# Minibinder design against a Sphingobacteriales lipocalin-like domain-containing protein

Target sequence: MKIFKNLMVAFLLFGALSACKKSEGGDTQIGSGSMSAKVDGKDWTAGLAVQASKAGGVLALGGTGNGAQININIIAYSGPKSYPLGGPATGINPNQAIYTITNPLPPVAYNTMVGLGNGSLNVTKDEGGYVEGTFSYTARNQAGVTVTITDGKFKAKVQ

Starting binder sequence: SEEYERTLRELLDYVERAPKHELGIAKEQLENKIEFIEDYGLTSKDARELKDILEKAIEAIERR

Co-folded model of the target and the binder:
Amino acid sequence: MKIFKNLMVAFLLFGALSACKKSEGGDTQIGSGSMSAKVDGKDWTAGLAVQASKAGGVLALGGTGNGAQININIIAYSGPKSYPLGGPATGINPNQAIYTITNPLPPVAYNTMVGLGNGSLNVTKDEGGYVEGTFSYTARNQAGVTVTITDGKFKAKVQ
Amino acid sequence: SEEYERTLRELLDYVERAPKHELGIAKEQLENKIEFIEDYGLTSKDARELKDILEKAIEAIERR
């Protein structure tokens, strides 16, 4: 229950997304964003508009596709630069990346925080109401199973 | 450690400079991080240090 609450709070910052809804506008669709990665070597693409938020000093971004979500949050966000996500050496980094399998139920979440995994989010642009960049990370679930996210890319409208 | 001090300073700098209307949301985000640590049962030295940093940042918010 509590794990679902935390995942839902992060996801609610983006709003609910529907994979069955096709893009409606031409020029506004280049601004709706994108997110893609390889999950354990397999292509993953967000099927819905990717969004970001900046609230309470946190940059939060995420997307949903293929029965799974990728969510990343950066505490005390300070613009374009590389941000660590967890870390094997210290584990005291408050930044977090999550990969959640939402289908089938119950959800299974993999997390980078406090030594469960490590990686980085590189924000390359933060202008015009959008953030862009790359990411990669490894994460672990409560059963000790690891997932590896590579070739992460995003462009997200800040809501 | 050097990373403890840097992480703590970054959070406290945000708390000091943030507009007051942001601090309620910031506190919730820090509390959610503590909840993750507790729910996953993480008790390593690094987990305890991060929890300590988060608690100090929450206390600083409460003093604003």

All structures and binding effects described here are computed predictions, and confirming them would take experiments.

## Q29F + D46R

The first mutant changes Q29 in the binder's second helix, which rests against target V58, and D46 in its third helix, which lies along the target loop residues T90, G91 and I92. It ranks level with the starting design, which remains the current lead.

F29 extends to target L13 and N73 while keeping V58, and R46 has the same neighbours as the aspartate. The binder's first helix, however, loses touch with target P94 and I75, so gains and losses may cancel.

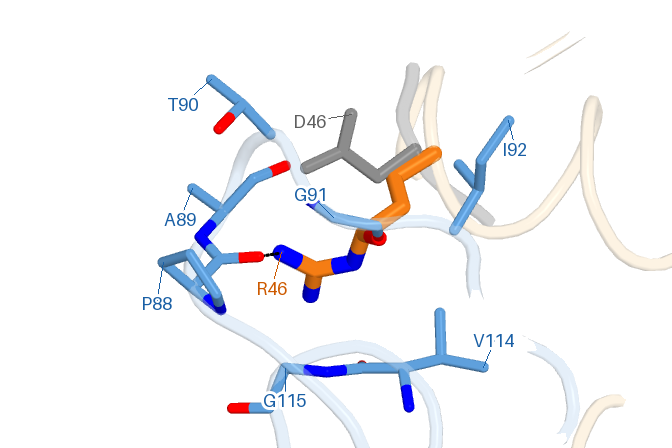
Binder swap D46R beside target T90, G91 and I92, with the old side chain in gray, the new one in orange and target residues in blue. Throughout, dashed lines are the polar contacts of just the one model drawn; some don't hold up in repeat predictions, and the text doesn't count them.

## K33H

Binder K33, in the second helix, hydrogen bonds to target N73, Q96 and the backbone of P94, and lies against I75 and M113. With histidine here, the design is expected to be a far weaker binder, and the swap is dropped.

The mutant has no reliably predicted placement on the target. A short, rigid ring may neither reach the lysine's polar partners nor fit between its nonpolar neighbours.

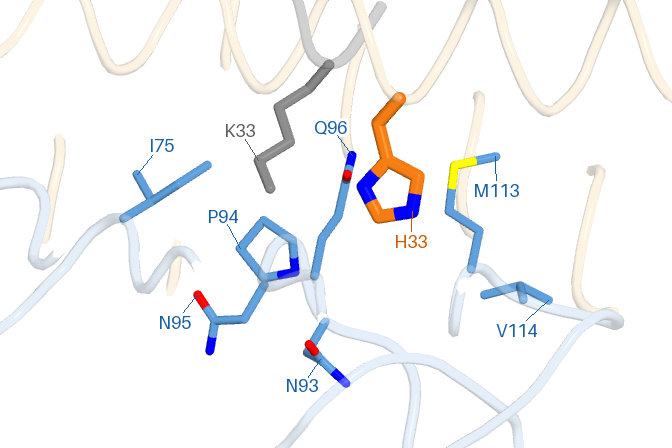
Binder swap K33H among target I75, P94, Q96 and M113.

## K33L + Y40E

Leucine replaces the hydrogen-bonding K33, and glutamate replaces Y40, which sits late in the binder's second helix against target L116 and Q142. The pair scores below the current lead and is set aside.

L33 has nonpolar contact with target I75, P94 and M113 but cannot form the lysine's hydrogen bonds. E40 leaves L116 and only grazes target I3 and Q142. Either loss could be responsible, although a charged carboxylate seems a poor substitute for a ring beside a leucine.

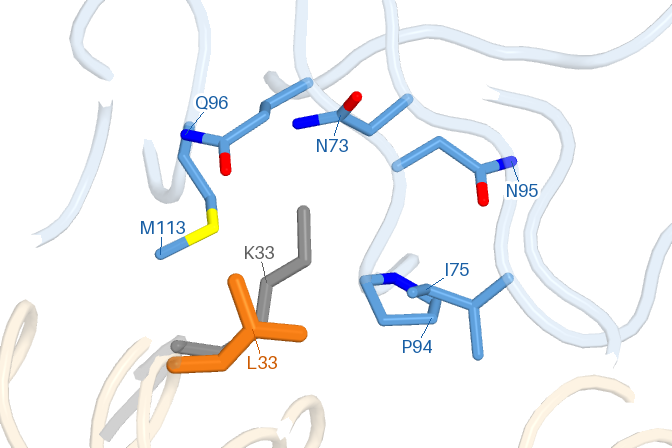
Binder swap K33L near target N73, I75, P94, Q96 and M113.

## K33L + F36V

The same K33 swap now comes with valine in place of binder F36, one helical turn along, whose ring touches target M113. The ranking is essentially unchanged, and the current lead stays.

L33 meets target P94, Q96 and M113, and V36 still reaches M113. Binder Y40 gains a hydrogen bond to target N111, and binder E22 gains one to the backbone of G56, which may compensate. The lysine's bonds are thus dispensable in this combination, hinting that Y40E contributed to the previous drop.

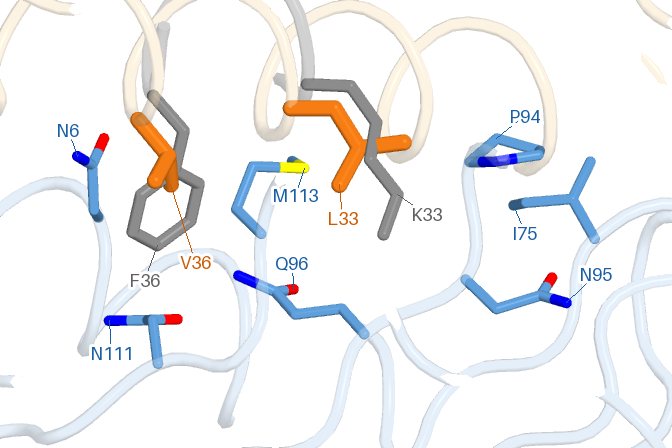
Binder swaps K33L and F36V facing target P94, Q96, N111 and M113.

## L50F

L50, in the binder's third helix, nestles against target I92, N93, P94 and V114. Phenylalanine here ranks lower than the current lead and is not kept.

F50 retains those neighbours and adds target M113, but the binder's A26 and Q29 come away from target G56 and V58. The bulkier ring may shift the binder enough to loosen another part of the interface.

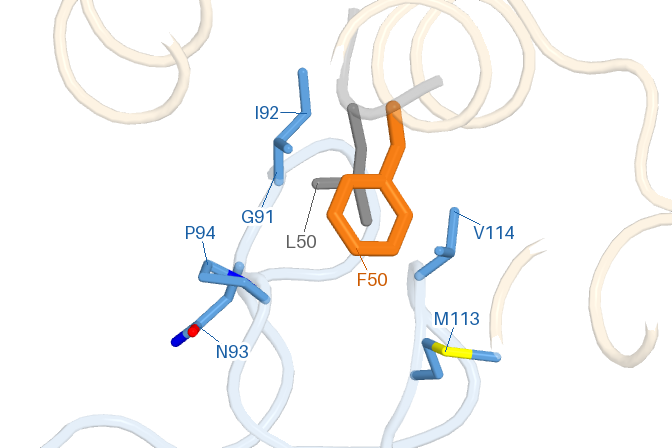
Binder swap L50F beside target I92, N93, P94, M113 and V114.

## L50Y

Tyrosine is next in place of binder L50, on the same patch of target I92 through P94 and V114. This mutant is expected to be a weaker binder than the current lead, so leucine stays.

The prediction does not settle on a trustworthy complex, leaving no contacts to interpret. Taken with phenylalanine, the result suggests that this site suits a branched aliphatic side chain better than an aromatic ring.

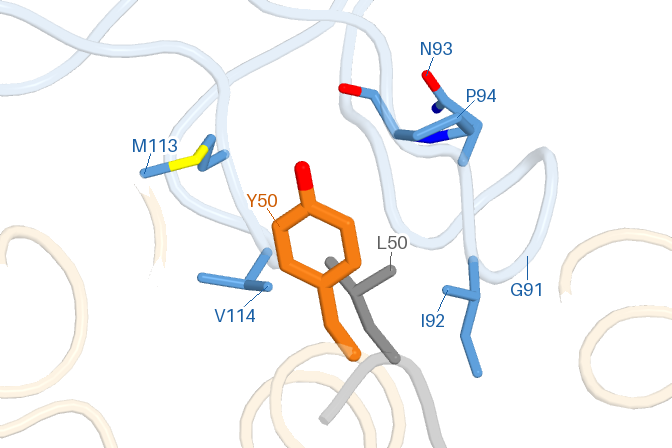
Binder swap L50Y near target I92, P94 and V114.

## E22V + E35R

Both swaps fall in the binder's second helix, where E22 just brushes target G56 and G57, and E35 touches target K2 and forms a salt bridge with K5. The mutant scores below the current lead and is discarded.

V22 settles against G56, while R35 finds no lasting partner. Trading a salt bridge for a positive charge near the target's lysines is a likely cost, though neither swap is tested alone.

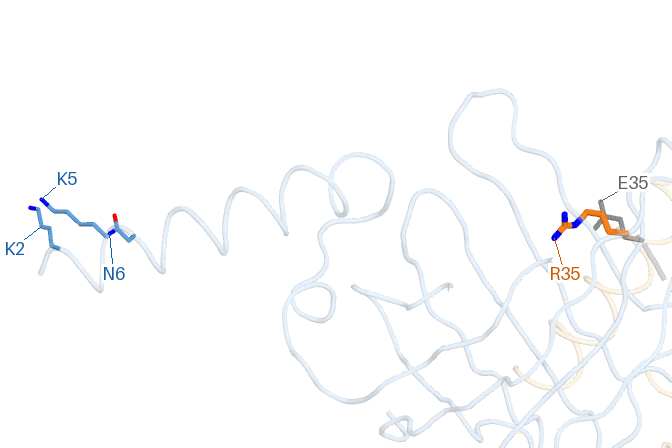
Binder swap E35R near target K2, K5 and N6.

## Y40W + D46N

This mutant enlarges binder Y40, which touches target L116 and Q142, and removes the charge of binder D46, beside target T90 through I92. It ranks higher than the starting design and becomes the current lead.

W40 keeps the tyrosine's neighbours and spreads to target N6, A109, N111 and N141. N46 hydrogen bonds to the backbone of target A89 and T90. The broader indole probably covers more surface, and an amide can donate to backbone carbonyls where a carboxylate cannot. The gain belongs to the pair.

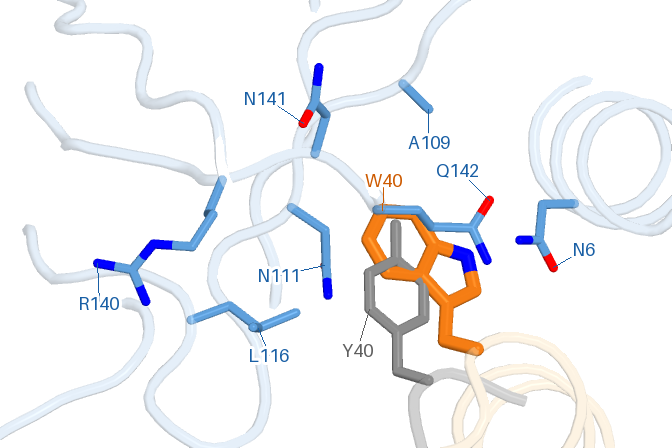
Binder swap Y40W among target A109, N111, L116, N141 and Q142.

## Q29H

Binder Q29, still resting on target V58, changes to histidine. The design is expected to be a stronger binder than the current lead and takes its place.

H29 has the same partner as the glutamine. Elsewhere, binder Y14 gains contact with target I75 and A76, while binder T7 and L11 lose theirs with P94 and I75. A flat ring may sit better on the valine, but the contacts offer no clear explanation.

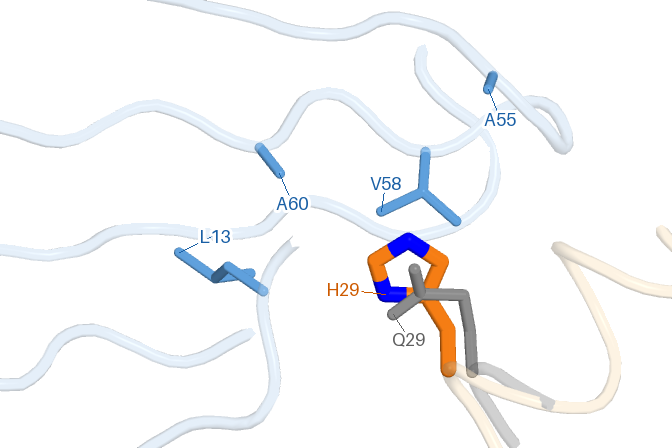
Binder swap Q29H near target L13, A55, V58 and A60.

## N32M + F36T

In the binder's second helix, N32 has no persistent target partner, whereas F36 now spans target N111, M113 and L116. Swapping both ranks lower, and the current lead is retained.

M32 reaches V9, A10 and L13 on the target's helix, but T36 keeps only M113, and neighbouring binder I37 loses target V114. A small polar residue may leave this largely nonpolar patch poorly covered. Valine at 36 was tolerated in an earlier combination, so size alone may not be the cause.

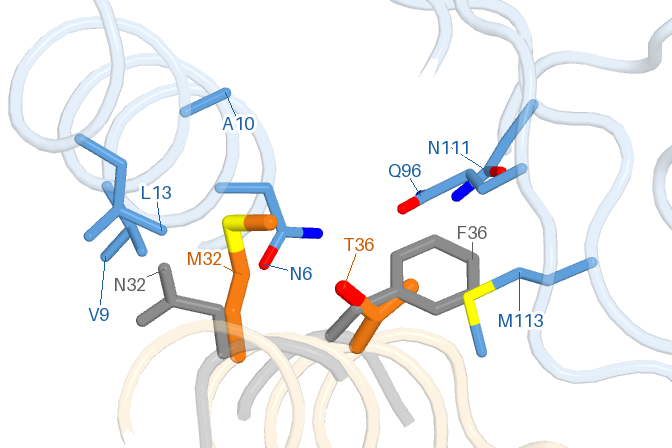
Binder swaps F36T and N32M facing target V9, A10, L13, N111 and M113.

## E10K + Y14L

These swaps lie in the binder's first helix. E10 makes no sustained target contact, and Y14 hydrogen bonds to the backbone of target G56 while touching G57, I75 and A76. The mutant scores far above the current lead and replaces it.

K10 reaches target A76, and L14 keeps G57, I75 and A76 without the hydrogen bond. Binder T7 and L11 regain target P94 and I75, and binder A18 meets G56. The smaller leucine may let the helix lie closer, though the charge reversal at position 10 could matter as well.

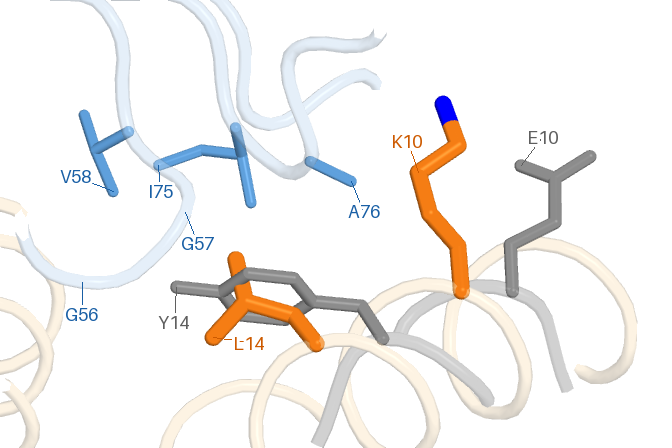
Binder swaps Y14L and E10K beside target G56, G57, I75 and A76.

## K33L + W40Y

Binder K33 still bonds to target N73, Q96 and P94, and binder W40 covers target A109, L116 and R140 through Q142. With leucine and tyrosine in their places, the design ranks far lower and is not carried forward.

L33 fits against I75, P94, Q96 and M113 without hydrogen bonding. Y40 bonds to the backbone of A109 but gives up R140 and N141, and binder F36 slips off target N111 and L116. Losing the polar anchor and the broad ring together probably costs more than the new contacts repay.

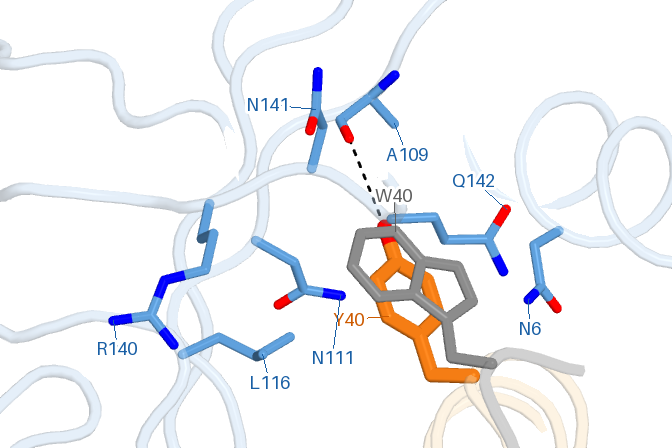
Binder swap W40Y among target A109, L116, R140, N141 and Q142.

## E49D

E49, in the binder's third helix, only skims target I92. Shortening it to aspartate makes no appreciable difference to the ranking, so the current lead stands.

D49 is just as marginal, as might be expected of a swap that preserves charge at the rim of the interface.

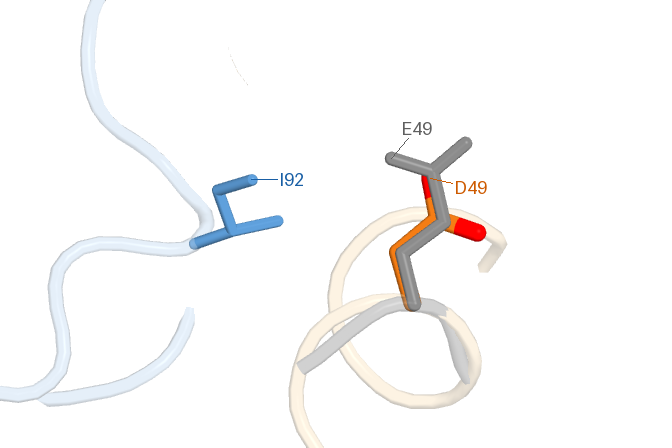
Binder swap E49D near target I92.

## E3Y + A47V

Binder E3, early in the first helix, touches target T90 and I92 and hydrogen bonds to the backbone of G91. Binder A47, in the third helix, hardly reaches target V114. This double mutant is expected to be a weaker binder than the current lead and is dropped.

Y3 keeps only T90. V47 makes firmer contact with V114, but binder L42 loses that same partner. The missing backbone bond or crowding around V114 could each account for the decline.

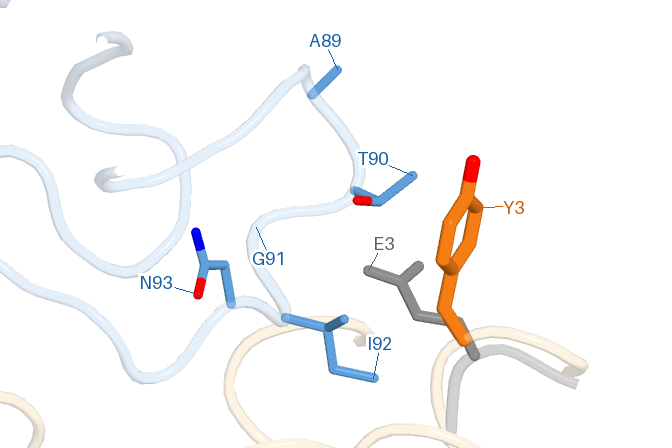
Binder swap E3Y beside target T90, G91 and I92.

## E28I + A47M

E28, in the binder's second helix, lightly brushes target L13, and binder A47 is again only at the edge of target V114. The mutant scores below the current lead, and neither swap is kept.

I28 makes just glancing contact with target V9 and L12. M47 reaches target M113 and V114, but binder K33 and F36 both lose M113, and F36 also loses L116. The methionine may displace existing contacts, although both larger residues tried at 47 come with a second swap.

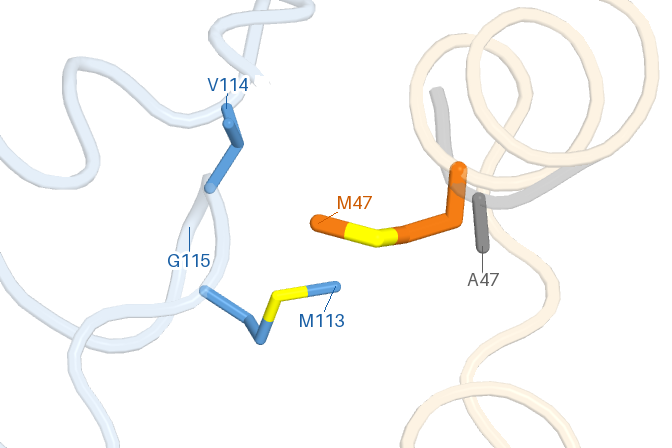
Binder swap A47M near target M113, V114 and G115.

## H29F

Binder H29 now lies against target L13 and V58. Phenylalanine here ranks about even with the current lead, and histidine is retained.

F29 keeps V58 and trades L13 for target A60 and N73, while binder N32 loses target V9. The site appears to accept either ring, with no evident reward for a more hydrophobic one.

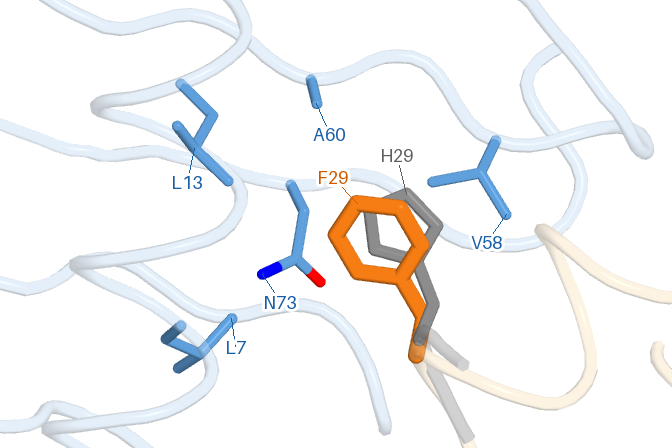
Binder swap H29F among target L13, V58, A60 and N73.

## Final design and what the predictions favor

The best design overall carries E10K + Y14L + Q29H + Y40W + D46N. Its complex is confidently predicted, and it is expected to be a far stronger binder than the starting design.

Final binder sequence: SEEYERTLRKLLDLVERAPKHELGIAKEHLENKIEFIEDWGLTSKNARELKDILEKAIEAIERR

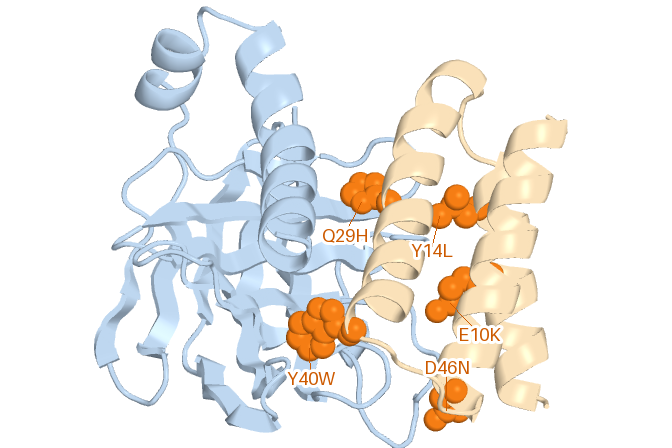
The final complex, with the target in pale blue, the binder in pale orange and the side chains that differ from the start as orange spheres.

Along the binder's second helix, the predictions favor lysine at 33 to bond with target N73, Q96 and the P94 backbone, although leucine is tolerated in one combination. They also favor a nonpolar residue at 36 over target M113, tryptophan at 40 between L116 and Q142, histidine or a similar ring at 29 on V58, and an acid at 35 opposite K5.

In the first helix, the preferred pair is lysine at 10 and leucine at 14, near target I75 and A76. The target loop from T90 to P94 is best served by binder glutamate at 3, a neutral amide at 46 and leucine at 50. Most of these preferences come from paired swaps, so individual contributions remain uncertain.

The clearest choices to avoid are histidine at 33 and aromatic rings at 50. Paired swaps also argue against glutamate at 40, threonine at 36, arginine at 35 and enlarging the alanine at 47. In these predictions, added bulk tends to disappoint when it costs contacts that the binder already makes.